# Designing a minibinder against a DUF2190 protein

The target was a DUF2190 domain-containing protein from Bacillota, possibly one domain of a longer chain.

Target sequence: MSISFKGFGEKAATFKAGEGLTAGVPVKAGAGYTAAPCAAGDLFCGVSLNVDGGYAAVQLSGFAVLPYTGTAPSAGYNALAADGSGGVKVLEGGRVLLVVHVDETAKTVGVMM

Starting design, a helical minibinder of 68 residues: SRYKAMFAAMGMSEEIAESFNNTYKNKGYSPEKVREVMDGVRMLGDPNDPETQAFLVAFEEIAEELAQ

Backbone model:
């Protein structure tokens, strides 16, 4: 089950895919327009949508659903950082994002970027 | 209830609508928190997009239910 609100101002761009990058994970910017996977605690600039042929489509704004670990986020503004495993975690100093949906069974959070 | 019908009109399943309900209604959020989220969606979303408007209508219903 997935939730998508394409009308929430989604913007995406194509980047070179960093080593090991997979779809559906937080990404950070690397040199030369590369989207790299995040380590735990990293701030992220977007979420990979797909990875194909050495390139990644990266969502930079709009509604995104990500897995979370640790404390369940709450509705409203949360500081979120990459968890190092393809998702996010609540972390002081993380990127402040609006949380609009939490599924505690699936361990996913829906955010506005 | 009413917000489930609005989410269905947006093409969402009943399971997704119930998941949104569980985020807010079953967790004891105040109507003020729901309106804070709605304000954020207005600021960050596309106000002319029908999906954004349908979301805001559905969330107004949730806020009204929480305020009763």
């Amino acid at each position: 089950m997935s939730i998508s609100f394409k009308g929430f101002g989604e913007k995406a761009a194509t980047f070179k895919a960093g080593e090991g990058l997979t779809a559906g994970v937080p990404v950070k910017a690397g040199a030369g327009y590369t989207a790299a996977p995040c380590a735990a605690g990293d701030l992220f600039c977007g979420v990979s949508l797909n990875v194909d042929g050495g390139y990644a489509a990266v969502q930079l704004s709009g509604f995104a659903v990500l897995p979370y670990t640790g404390t369940a986020p709450s509705a409203g503004y949360n500081a979120l950082a990459a968890d190092g495993s393809g998702g996010v975690k609540v972390l002081e100093g993380g990127r402040v994002l609006l949380v609009v949906h939490v599924d505690e069974t699936a361990k996913t959070v829906g955010v506005m970027m | 209830s009413r917000y489930k019908a609005m989410f269905a009109a947006m093409g969402m399943s009943e399971e997704i609508a119930e998941s949104f309900n569980n985020t807010y209604k079953n967790k004891g959020y105040s109507p003020e928190k729901v309106r804070e989220v709605m304000d954020g969606v207005r600021m960050l979303g596309d106000p002319n997009d029908p999906e954004t408007q349908a979301f805001l209508v559905a969330f107004e219903e949730i806020a009204e239910e929480l305020a009763q």

The site combined target strand residues (F63, Y77, L98 to D103 and M112) with loops at the N-terminus, at S74 to G76 and at E104. All structures and effects described here came from computer prediction, not from measurement. Each candidate carried substitutions in the binder and was compared with the parent, the best design up to that point.

## 1. I16V and Y24F

Binder I16 rested on target M1 and I3, while Y24 lay against target A75 and hydrogen-bonded to the V100 backbone. The pair was predicted to destabilize the complex. F24 still reached A75 but had no hydroxyl for the hydrogen bond, and the shorter V16 made no lasting contact. Either loss could have mattered.

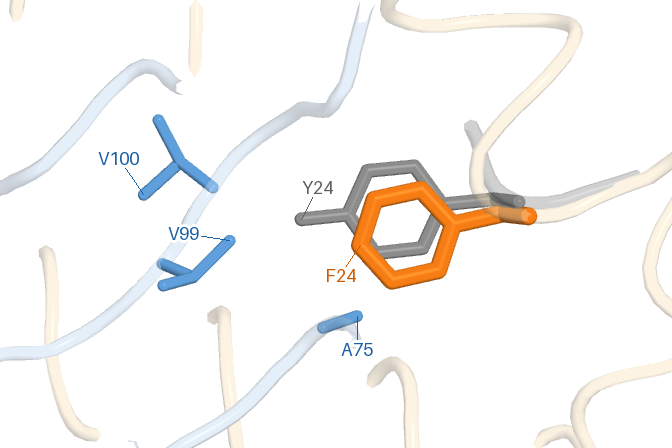
Y24F beside target A75, V99 and V100, with the old side chain in gray, the new one in orange and target residues in blue. Throughout, dashed lines are the polar contacts of just the one model drawn; some don't hold up in repeat predictions, and the text doesn't count them.

## 2. M43E and F55M

Binder M43 had no consistent target contact, and F55 sat against target F5 and F8. The modelled interaction got stronger, and this candidate became the parent. M55 kept both aromatic partners, E43 grazed target Y77, and binder T23 gained packing on target V102. These modest changes did not reveal which substitution helped.

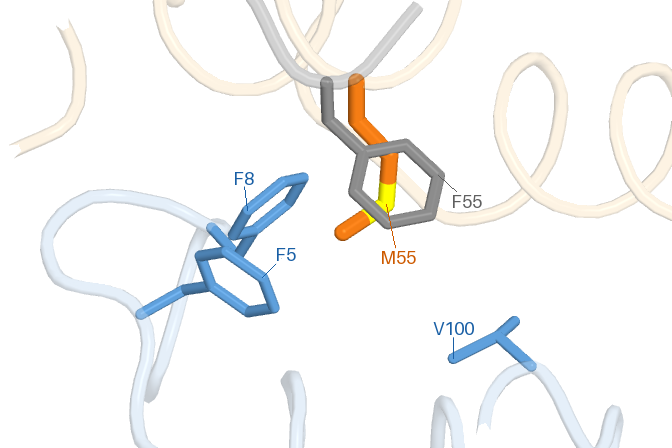
F55M with target F5, F8 and V100.

## 3. F20M and E51Q

In helix 2, binder F20 spanned target I3, F5, V100 and H101. E51 leaned on target K6 and F8 and hydrogen-bonded to the G7 backbone. Together the substitutions weakened the modelled interaction. M20 retained only H101, Q51 merely rested on G7, and binder M10 and T23 lost packing too. The thinner interface probably explained the decline.

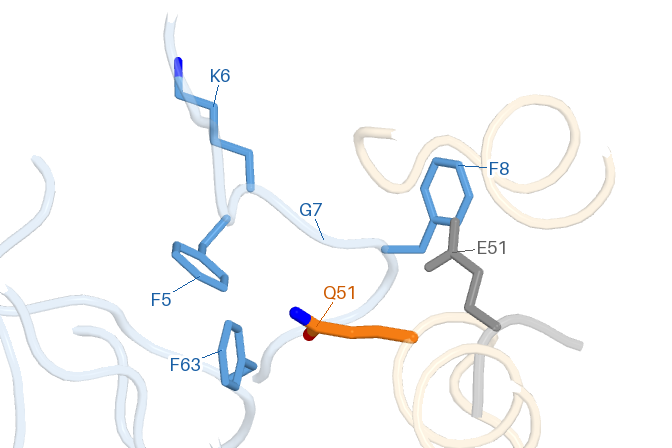
E51Q with target F5, K6, G7, F8 and F63.

## 4. F20L and Y29F

This candidate replaced the broadly packed F20 and also Y29, which touched target A75 and hydrogen-bonded to its backbone. It was predicted to destabilize the complex severely, and no reliable binding arrangement emerged. Leucine offers less surface than phenylalanine and F29 lacked the hydroxyl, so either may have been responsible.

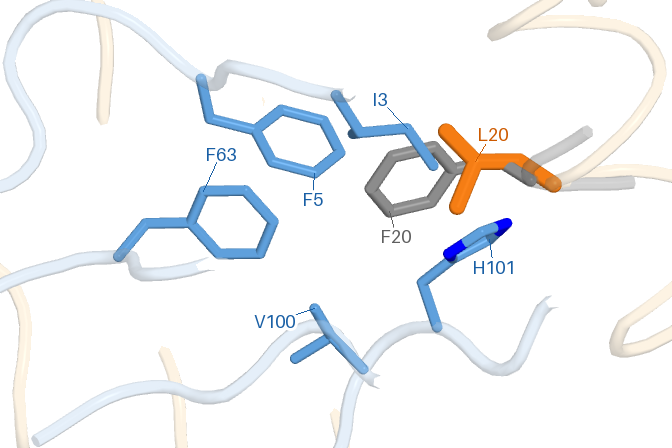
F20L with target I3, F5, F63, V100 and H101.

## 5. F20M and M55F

Both binder F20 and M55 touched target F5, with F20 also covering I3, V100 and H101, and M55 reaching F8. The modelled interaction got weaker. F55 added target V100, but M20 held only F5 and H101, and binder M10 and T23 each lost a contact. Moving the ring to helix 4 apparently did not make up for its absence from helix 2.

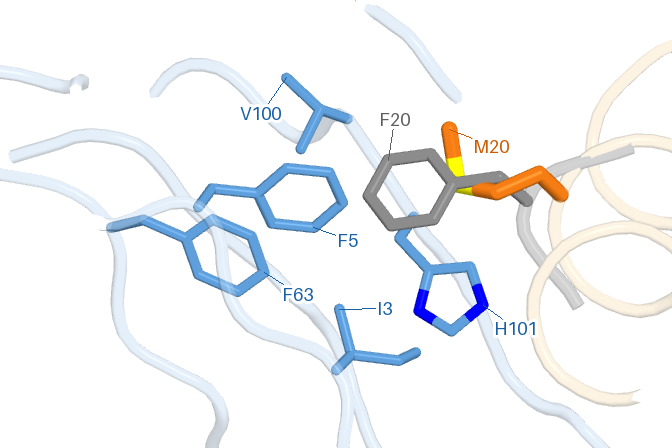
F20M with target I3, F5, F63, V100 and H101.

## 6. I16L and E36Q

Binder I16 lay against target I3, whereas E36 had no regular partner. The prediction was a less stable complex. L16 only brushed target H101, Q36 stayed clear, and binder M10, M12 and F20 all lost target F5. Leucine's different branching may have unsettled the packing against the target's N-terminus, although it was not tested alone.

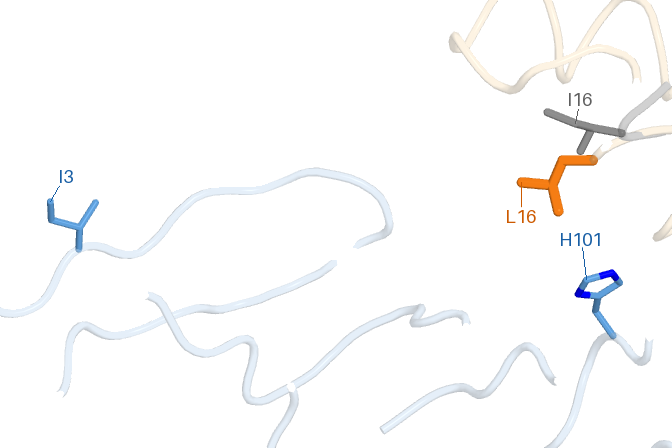
I16L with target I3 and H101.

## 7. K33L, E51Y and M55A

Binder K33 skimmed target A75, E51 engaged target K6, G7 and F8, and M55 covered F5 and F8. With all three replaced, the modelled interaction got much weaker. L33 settled on A75, but Y51 made no hydrogen bond to G7 and A55 reached only F8. Alanine plausibly left a hydrophobic gap beside F5.

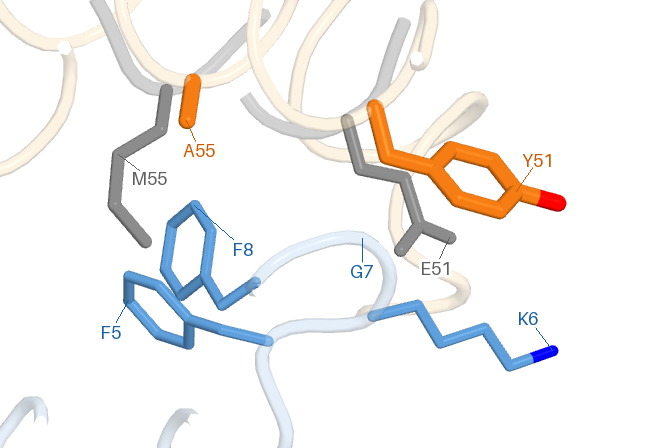
E51Y and M55A with target F5, K6, G7 and F8.

## 8. Y24L and E51W

Both old side chains hydrogen-bonded to the target backbone, Y24 at V100 and E51 at G7. A large destabilization was predicted, and the binder could not be placed with confidence. Leucine could not supply the bond to V100, and tryptophan may have been too bulky for the target's N-terminal loop.

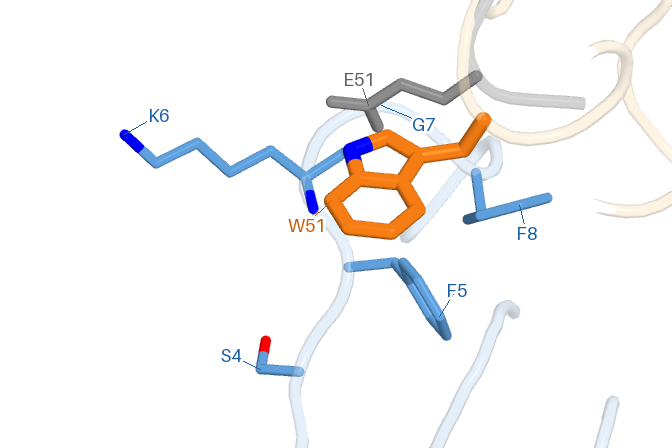
E51W laid onto the parent's pose, with target S4, F5, K6, G7 and F8.

## 9. I16V and F20Q

Binder I16 and F20 shared target I3, and F20 extended across F5, V100 and H101. The modelled interaction weakened sharply, leaving no dependable pose. A polar amide was probably a poor match for this largely nonpolar patch, and the shorter valine may have added to the loss.

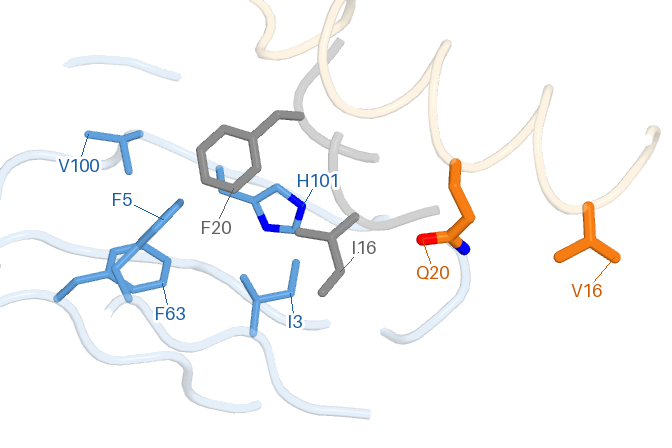
F20Q and I16V laid onto the parent's pose, with target I3, F5, F63, V100 and H101.

## 10. F20M, E51Q and F59L

The substitutions of candidate 3, at the well-packed F20 and the G7-bonded E51, returned alongside a change at F59, which just reached target V100. This combination was predicted to stabilize the complex and became the parent.

The binder shifted, with M20 on target V100 and H101, Q51 on F63, and I16 trading I3 for F63 and H101. F59L was the only difference from candidate 3, so it accounted for the reversal in this background. Since L59 still only grazed V100, the smaller side chain probably acted indirectly, by letting the helices reseat.

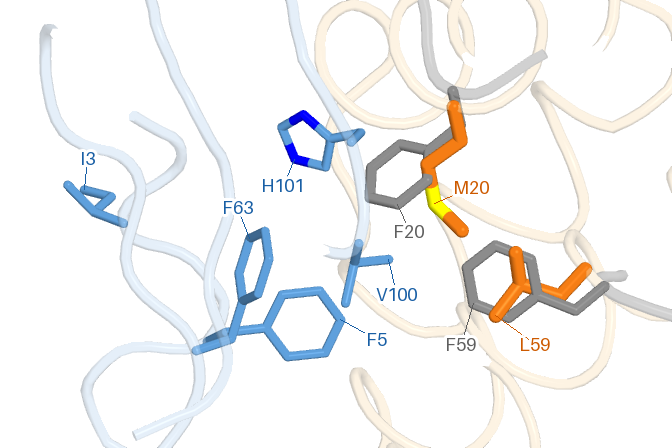
F20M and F59L with target I3, F5, F63, V100 and H101.

## 11. K27R and D49M

Binder K27 formed a salt bridge with target E104, and D49 rested on target G9. The modelled interaction got weaker. R27 kept the bridge and added a hydrogen bond to the target P73 backbone, while M49 stayed on G9. However, binder I16 lost target F63 and H101, and S19 lost its packing on H101, which may have outweighed the new bond.

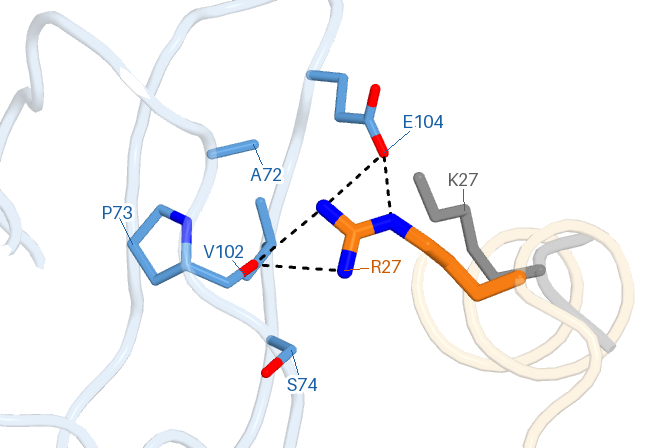
K27R with target A72, P73, S74, V102 and E104.

## 12. Y24N and L44Q

Binder Y24 lay on target A75 and bonded to the V100 backbone, while L44 nestled against target L98 and M112. Replacing them was predicted to destabilize the complex greatly, with no trustworthy pose. Asparagine was likely too short to reach as tyrosine had, and glutamine would have put a polar group on a hydrophobic patch.

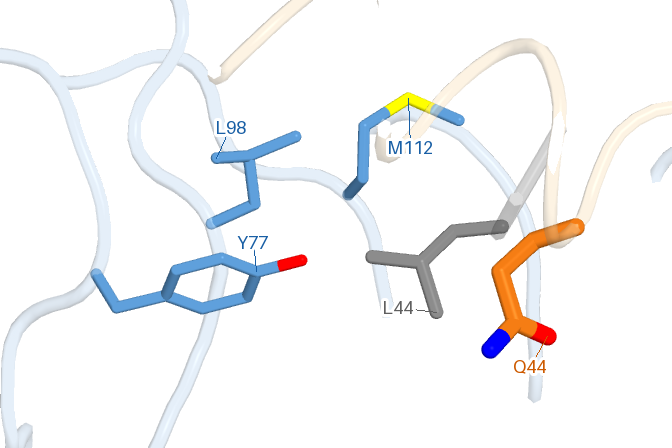
L44Q laid onto the parent's pose, with target Y77, L98 and M112.

## 13. M12F and L59F

Binder M12 had no stable contact in this parent, and L59 lightly touched target V100. The modelled interaction became far weaker. F12 met target F63 and F59 packed on V100, but binder I16 and S19 lost the packing gained in candidate 10. The rings may have obstructed that arrangement, consistent with the earlier benefit of leucine at 59.

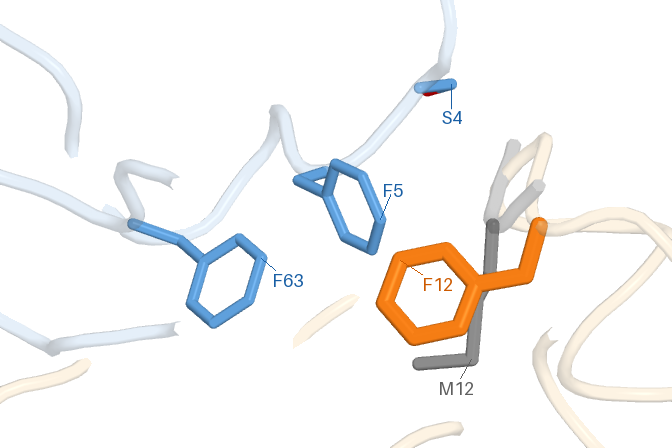
M12F with target S4, F5 and F63.

## 14. V37D, E43M and D46M

Binder V37 sat against target A75 and V100, whereas E43 and D46 only brushed target Y77 and G9, respectively. The complex was predicted to be much less stable, and its geometry was uncertain. V37D was the likeliest cause, because burying a charge against nonpolar residues is costly.

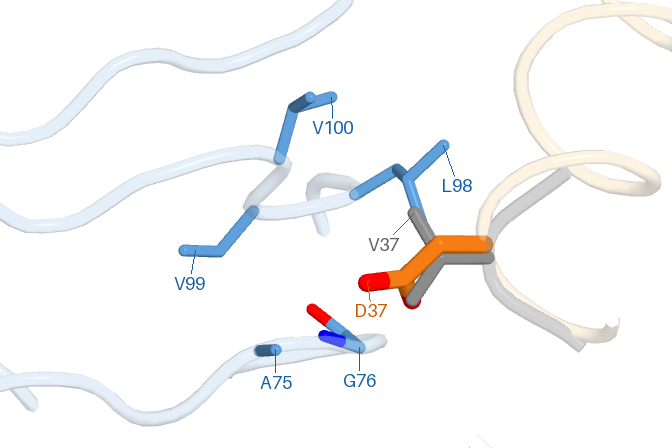
V37D laid onto the parent's pose, with target A75, G76, L98, V99 and V100.

## 15. V37N and D46T

This candidate also changed V37, the partner of target A75 and V100, and D46, at the edge of target G9. The modelled interaction again weakened greatly. N37 made only glancing contacts with target A75, G76, L98 and V99, while T46 behaved like the aspartate. With candidate 14, this suggested that position 37 needed a nonpolar side chain, although both candidates also altered D46.

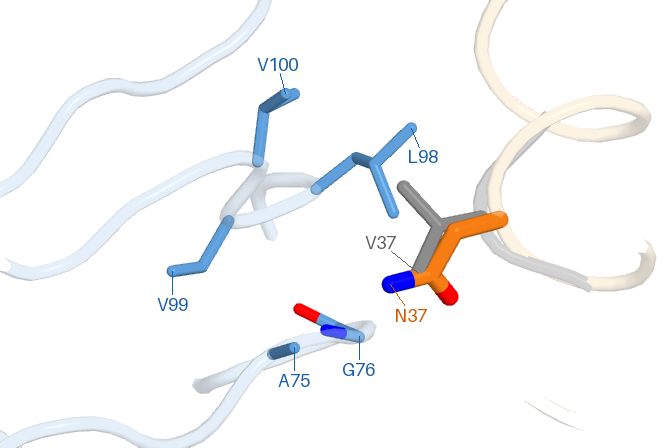
V37N with target A75, G76, L98, V99 and V100.

## 16. M20Y and M55F

Binder M20 touched target V100 and H101, and M55 now lay on target F63 and M112. The pair was predicted to stabilize the complex and was carried forward. The binder moved again, placing Y20 on H101 and F55 on target F5 and V100. Binder S19 gained a hydrogen bond to target D103 and E36 reached Y77, while I16 lost its contacts and V37 left V100. Given candidate 5, the benefit of F55, if any, probably depended on its neighbors.

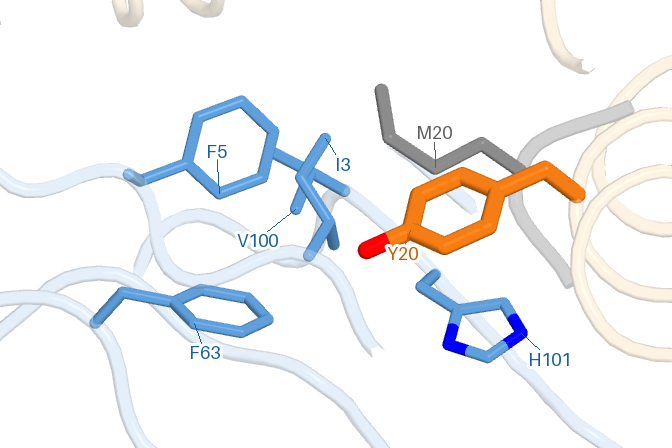
M20Y with target I3, F5, F63, V100 and H101.

## 17. I16K and G40S

Binder I16 no longer had a regular partner, and G40 lay just within reach of target Y77 and L98. The modelled interaction got much weaker. K16 met target H101 and formed a salt bridge with D103, and S40 pressed on Y77 and L98. But the pose shifted, costing binder S19 its bond to D103, E36 its contact with Y77 and V37 its contact with A75. Lysine may have competed with S19, or serine may have crowded helix 3.

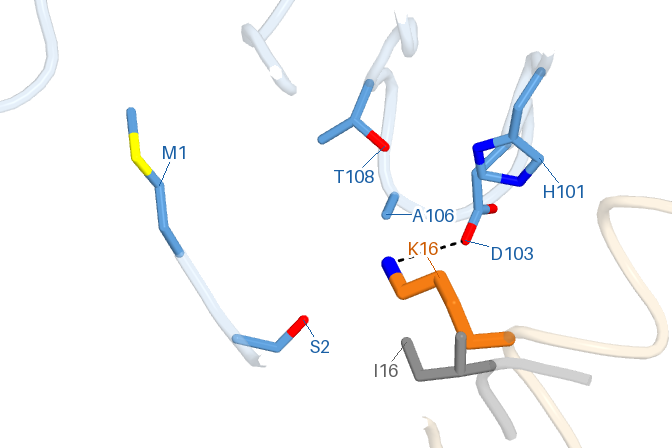
I16K with target H101, D103, A106 and T108.

## The final design

Candidate 16 was the best overall, with a confidently modelled interface and a predicted interaction far stronger than the starting design's. Its net substitutions were F20Y, M43E, E51Q and F59L.

Final sequence: SRYKAMFAAMGMSEEIAESYNNTYKNKGYSPEKVREVMDGVRELGDPNDPQTQAFLVALEEIAEELAQ

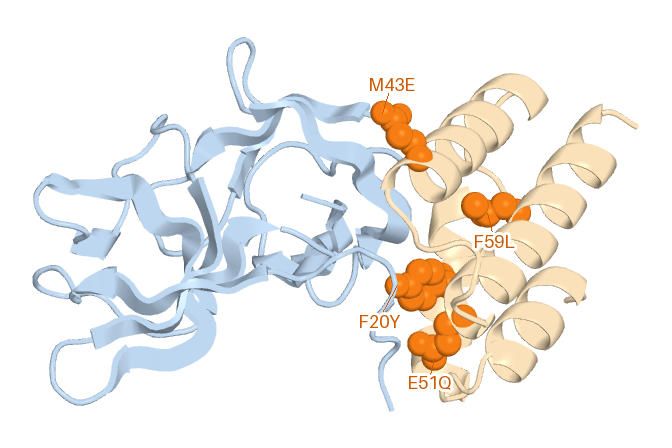
The final complex, with the target in pale blue, the binder in pale orange and side chains that differ from the start as orange spheres.

## What the predictions favored

The predictions favored a hydrophobic center, with binder V37 on target A75, L44 on L98 and M112, and phenylalanine or methionine at 55. Position 20 suited an aromatic ring against target H101, with methionine succeeding only alongside L59.

Around this center, the favored design kept binder Y24 and Y29 for hydrogen bonds to the target backbone at V100 and A75. It also used the small hydroxyl residues S19 and T23 along target H101 to D103, and K27 opposite target E104.

Candidates fared poorly in the models when they put polar side chains at 37 or 44, leucine or glutamine at 20 or alanine at 55, or removed either tyrosine hydroxyl. These changes all came in combinations, so individual blame remained an inference. An added hydrogen bond or salt bridge brought no predicted gain when existing packing was lost with it.